# Reading an antibody interface on a UPF0033 domain

The surface we are looking at combines an exposed loop, the helix that follows it, and a neighboring patch of charged residues at the start of another helix. It belongs to a UPF0033 domain-containing protein from a Poribacteria bacterium, and our binder is an antibody Fv.

Target sequence, possibly one domain of the protein: MSDDAQDGPTTVIDARGLQCPMPLVRASQAAKELSEGEWLKVLATDRGSVPDFRAWIDGRAEYELLSQDEETGDDGRTVYIHHVKRV

Starting design: VH: QVQLVQSGGGLVQPGGSLRVSCAASGFTFTDHFMDWVRQAPGKGFEWVGRSGSKAYGYTTEYAASVRGRFTISRHTSEDLLYLELNTVKTEDTAVYFCARASFFKTSDDGRILTIDIWGQGTMVTVSS VL: DIQMTQSPSSVSASVGDRVIITCRASQGVDSVLAWYQQKPGRAPRLLIYDASSLHSGVPSRFSGRGSGTEFTLTINSLQPEDFATYYCQQSFYSPITFGGGTKVEIK

Every structure and binding outcome here comes from computation, and none from measurement. Numbering runs sequentially along each chain, not by an antibody convention. Binder residues carry VH or VL, and residues without that label are the target's.

At the start, VL CDR3 lies along the target's G17–M22 stretch, while VH CDR2 covers R47, G48, P51 and D52. We compare each mutant with the parent sequence, meaning the best design so far.

## VH R111A, VH I112V and VL S94N

This variant is a keeper, predicted to bind the target far better, and it becomes the parent sequence. In CDR3, VH A111 gives up the arginine's salt bridge to D52, and VH V112 grazes P21 and M22 as isoleucine did. VL N94 keeps its contacts with G17 and Q19 and adds a hydrogen bond to D46. Elsewhere, VH R50 and the VL S91 backbone gain hydrogen bonds to Q19, and VH D109 pairs with K32. With the substitutions arriving together, we cannot credit any one.

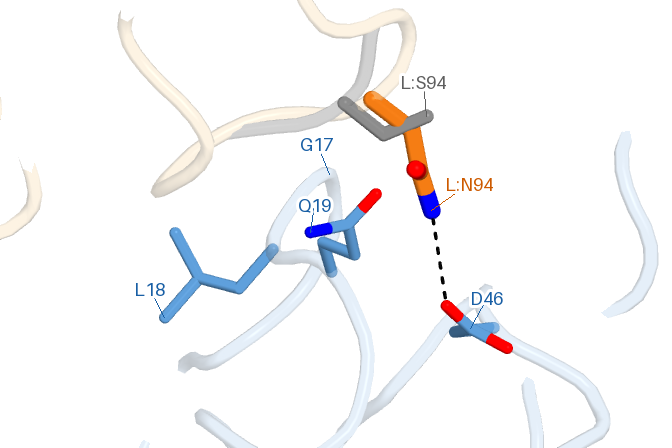
VL S94N beside target G17, L18, Q19 and D46, with the old side chain gray, the new one orange and the target's residues blue. These views use one predicted model apiece and draw its polar contacts as dashes; some don't hold up in repeat predictions, and the text doesn't count them.

## VH T30S, VH H32Y and VL I96S

Once these are in the sequence, predicted affinity is lower. Neither VH CDR1 position holds a steady target contact, and VL position 96 only brushes Q19, before and after. VH F33 gains contact with C20, but VH Y56 and VH F103 lose it, and VH R50 releases Q19. The damage may therefore be indirect.

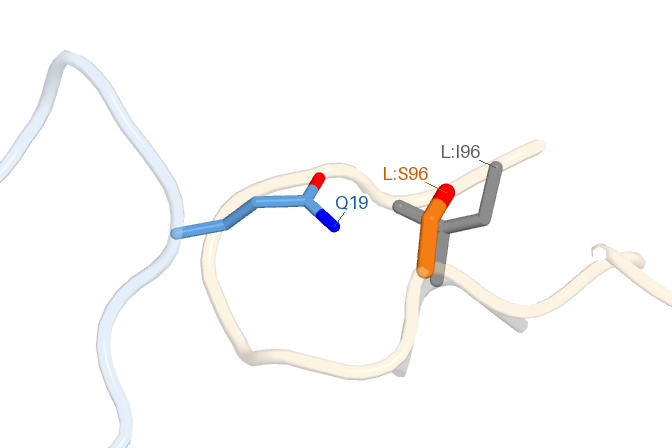
VL I96S beside target Q19.

## VL F92N

Basically, VL F92N pushes predicted binding sharply downward. The phenylalanine rests against L18 and M22 while its backbone hydrogen-bonds to that of Q19. With asparagine, the model cannot place the binder reliably. A small polar amide is presumably a poor cover for these hydrophobic side chains.

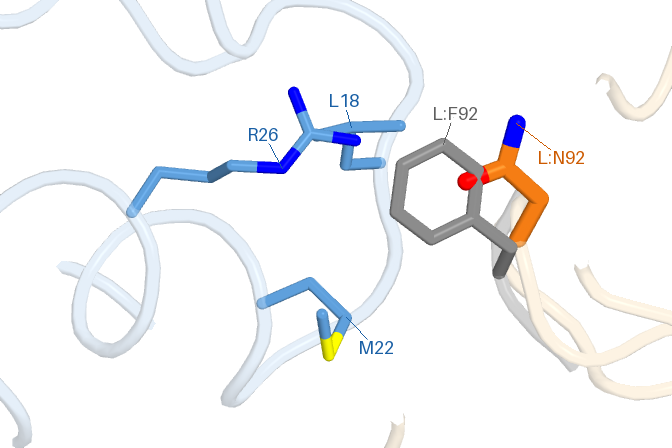
VL F92N with target L18, M22 and R26.

## VH Y56A

For VH Y56A, the computed call is far worse. This CDR2 tyrosine lies against C20, G48, P51 and D52, and hydrogen-bonds to D52. Alanine has neither ring nor hydroxyl, and no dependable binding arrangement emerges, which suggests the tyrosine is an anchor.

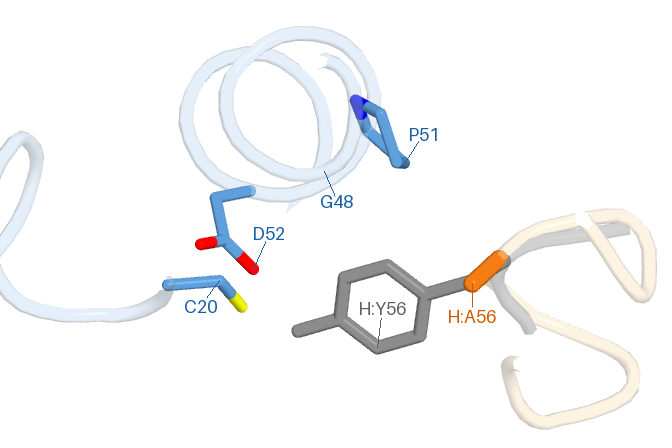
VH Y56A, laid onto the earlier design's pose, with target C20, G48, P51 and D52.

## VH T59S

The VH T59S variant brings no real gain or loss in predicted binding, so the parent sequence stays. Threonine leans on R47, whereas serine, a methyl group smaller, hardly reaches it. The hydrogen bond from VL N94 to D46 also disappears. Neither contact seems essential.

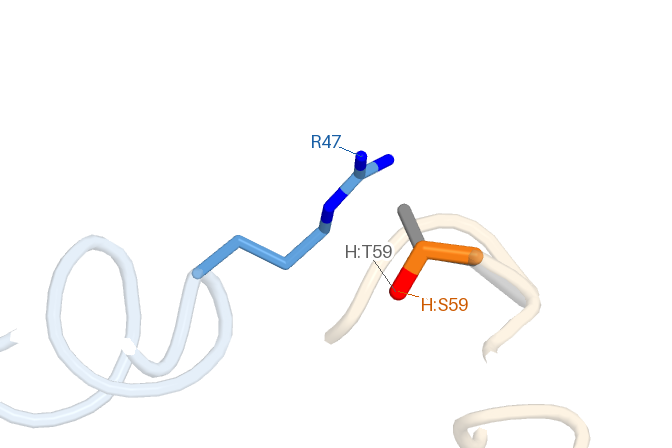
VH T59S beside target R47.

## VH F103Y, VH G110S and VL Y93F

With these in place, expected affinity is far lower. In the parent sequence, VH F103 covers C20 and P21, VH G110 skims V25, and VL Y93 rests on L18. The changes look conservative, yet the mutant has no trustworthy pose, leaving us no new contacts to identify the cause.

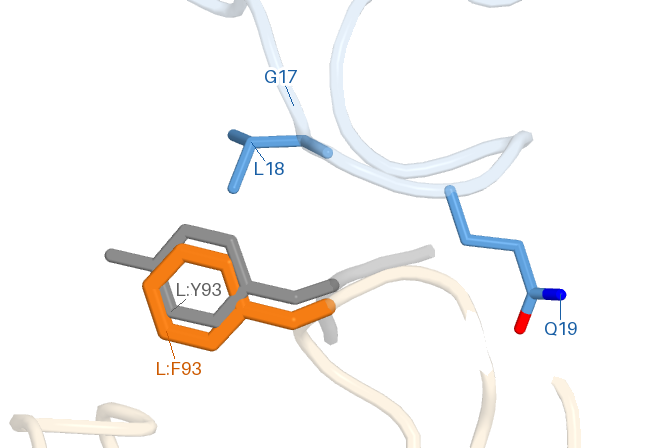
VL Y93F with target G17, L18 and Q19.

## VH G52Y

VH G52Y pushes predicted binding strongly upward, and this mutant becomes the parent sequence. The CDR2 glycine has no steady contact, whereas tyrosine lies against R47 and G48 and hydrogen-bonds to D46. It appears to fill unused space with a ring while offering the acid a polar partner. Further contacts form from VH F33 to C20, VH L113 to Q19 and VL Y93 to G17.

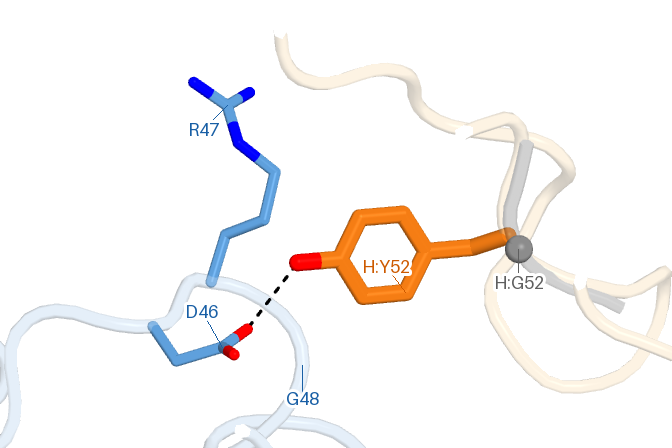
VH G52Y with target D46, R47 and G48.

## VH Y52R

On VH Y52R, the prediction is weaker binding. Arginine forms a salt bridge with D46 but gives up the ring's contact with R47 and G48. Framework residue VH E61 also loses the salt bridge it makes to R47 in the parent sequence and sits near the like-charged D46. The new charge pair apparently cannot repay these losses.

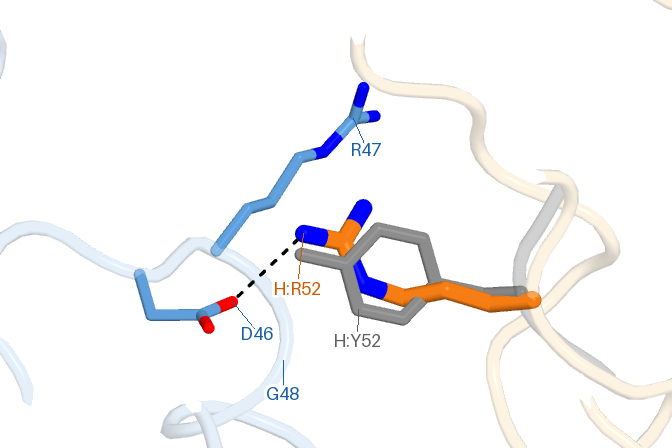
VH Y52R with target D46, R47 and G48.

## VL Y93I

The VL Y93I variant is one to drop, predicted to bind far worse. Tyrosine lies over G17 and L18, and with isoleucine the model finds no convincing complex. Hydrophobicity alone seems insufficient here, perhaps because a flat ring fits this loop better than a branched chain.

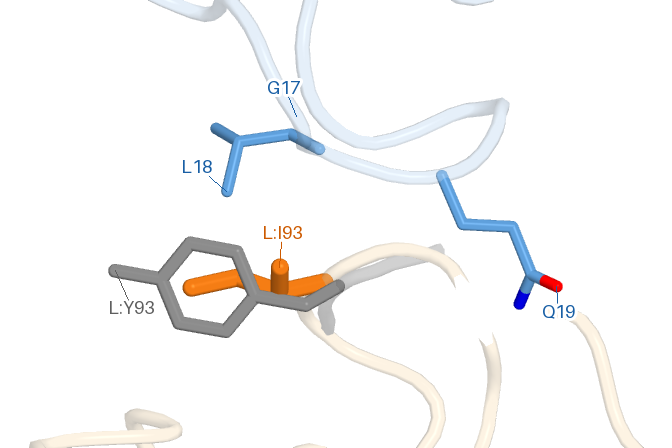
VL Y93I with target G17, L18 and Q19.

## VL N94H

Once VL N94H is in the sequence, predicted affinity is essentially unchanged, and we keep the asparagine. Histidine retains the backbone hydrogen bond to G17 but loses the contacts with Q19 and D46. VH L113 also leaves Q19, and VL Y93 leaves G17. The contacts do not explain why this costs so little.

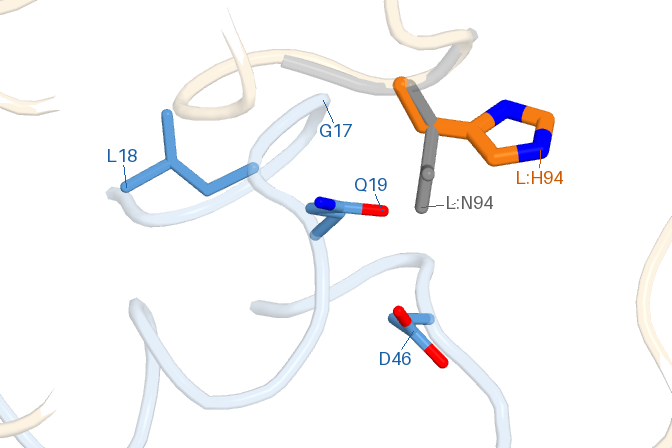
VL N94H with target G17, L18, Q19 and D46.

## VH Y52G, VH A111P and VL F92V

Together, these drive modelled binding steeply downward. VH G52 forfeits the tyrosine's hold on D46, R47 and G48, while VH P111 settles against P21. VL V92 keeps M22 and the backbone bond to Q19 but loses L18. Reversing VH G52Y probably accounts for part of the fall, though the other substitutions may contribute.

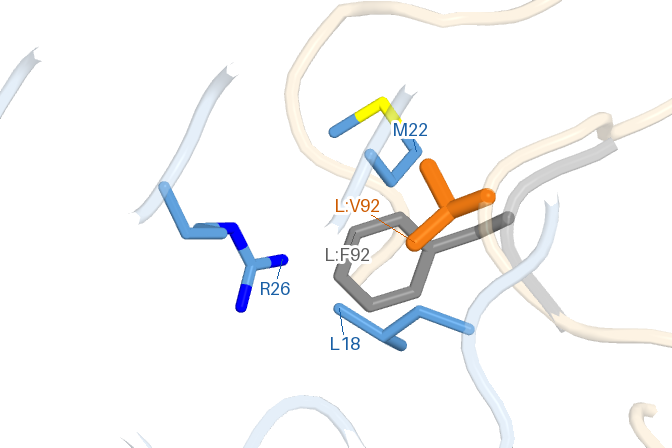
VL F92V with target L18, M22 and R26.

## VH Y56K, VL Y93D and VL I96L

Here the computed call is far worse. Charged side chains replace the tyrosines over P51 and L18, and leucine replaces an isoleucine that only grazes Q19. No reliable pose results. Lysine could in principle pair with D52, but both tyrosine positions have already proved sensitive on their own, so either loss might suffice.

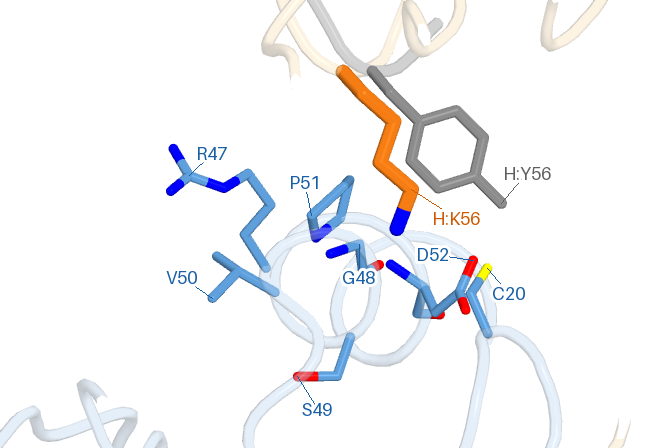
VH Y56K, laid onto the earlier design's pose, with target C20, R47, G48, P51 and D52.

## VH Y56L

The VH Y56L variant goes out, with far weaker predicted binding. The binder shifts, and leucine meets L24 and V25 instead of C20, G48, P51 and D52. VH Y52 also slips off G48. Nonpolar bulk apparently cannot replace a ring that also hydrogen-bonds.

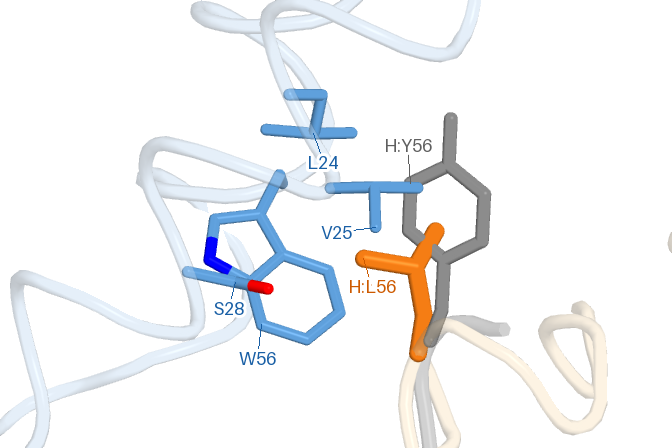
VH Y56L, with the old binder laid onto the new pose, near target L24, V25, S28 and W56.

## VH Y56H, VH T59S and VH L113S

With these in the sequence, expected affinity is lower. VH H56 keeps G48, P51 and the hydrogen bond to D52, and adds one to the G48 backbone, but loses C20. The serines only brush surfaces their predecessors rest against, R47 for VH position 59 and Q19 for VH position 113. Since VH T59S is neutral alone, suspicion falls on the others, though histidine does preserve much of the tyrosine's role.

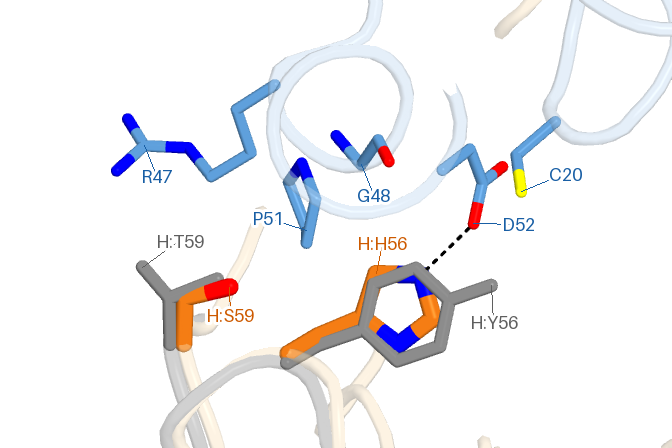
VH Y56H and VH T59S with target C20, R47, G48, P51 and D52.

## VH G110F, VH L113I and VL N94D

Basically, this combination moves predicted binding downward. VH F110 gains contact with V25 and Q29, and VH I113 trades Q19 for C20 and P21. VL D94 keeps only its backbone bond to G17, and its acid is a poor match for D46. VH F103 also loses C20, and VL S91 releases Q19. We cannot separate the causes, but added helix contact does not rescue this mutant.

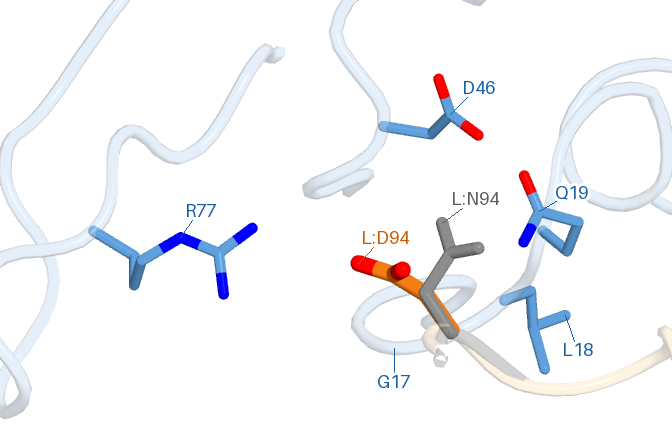
VL N94D with target G17, L18, Q19, D46 and R77.

## VH T59E

For VH T59E, the predicted call is no real difference, so threonine stays. Glutamate keeps the contact with R47 and adds a salt bridge, while VH E61 nestles against the same arginine. Perhaps little is gained because R47 already has an acidic partner, and pairing charges means shedding water.

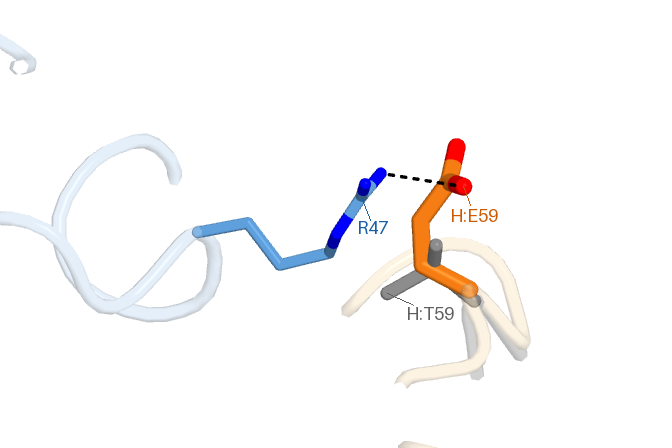
VH T59E beside target R47.

## VH Y52E, VH V112I and VL N94S

This variant is a drop, predicted to bind the target far worse. VH E52 replaces the tyrosine's contacts with a negative charge near D46, and VH E61 loses its salt bridge to R47 and also sits near D46. VL S94 loses the hydrogen bond to D46, while VH I112 still only grazes P21 and M22. Ring loss and repulsion are plausible causes, though neither is isolated.

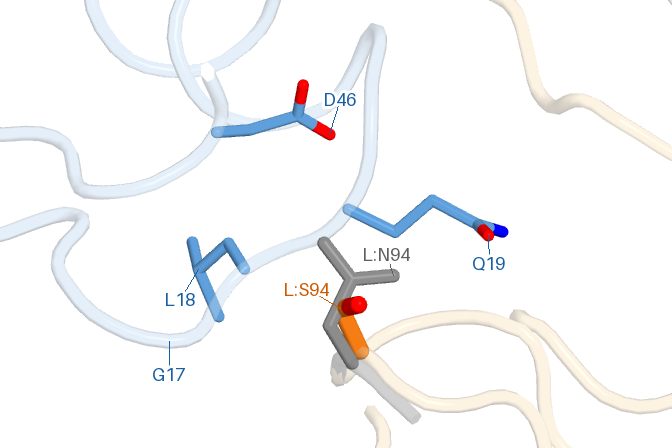
VL N94S with target G17, L18, Q19 and D46.

## What this target wants

The best design carries VH G52Y, VH R111A, VH I112V and VL S94N. Its modelled interface is confident, and its predicted binding is far better than the start's.

Final design: VH: QVQLVQSGGGLVQPGGSLRVSCAASGFTFTDHFMDWVRQAPGKGFEWVGRSYSKAYGYTTEYAASVRGRFTISRHTSEDLLYLELNTVKTEDTAVYFCARASFFKTSDDGAVLTIDIWGQGTMVTVSS VL: DIQMTQSPSSVSASVGDRVIITCRASQGVDSVLAWYQQKPGRAPRLLIYDASSLHSGVPSRFSGRGSGTEFTLTINSLQPEDFATYYCQQSFYNPITFGGGTKVEIK

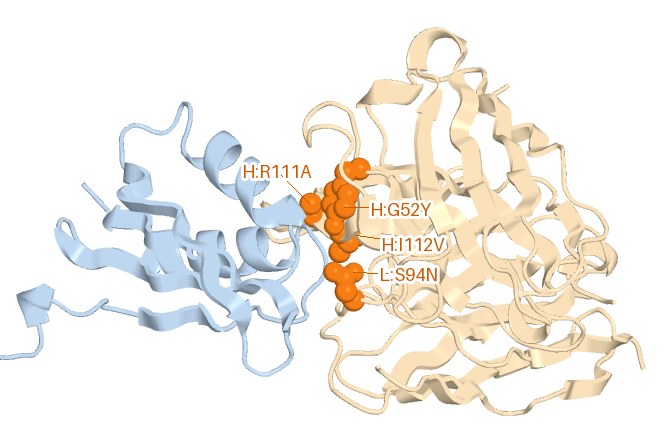
The whole final complex, with the target pale blue, the binder pale orange and side chains that differ from the start as orange spheres.

The predictions favor aromatic side chains on both parts of this surface. In VH CDR2, they favor tyrosine at position 52, against D46, R47 and G48, and at position 56, against C20, G48, P51 and D52. Each supplies a ring and a hydrogen bond to a target acid. Along the loop, they favor VL F92 over L18 and M22, and VL Y93 over G17 and L18.

Around these anchors, the preferred model keeps VL CDR3's backbone bonds to G17 and Q19, VH R50 on Q19, VH F103 on C20 and P21, and VH E61 paired with R47. VH position 59 tolerates serine or glutamate, and VL position 94 tolerates histidine.

The predictions argue against trading the anchoring rings for small, aliphatic or charged side chains, and probably against adding acid near D46. They also give no reason to chase salt bridges at the expense of fit.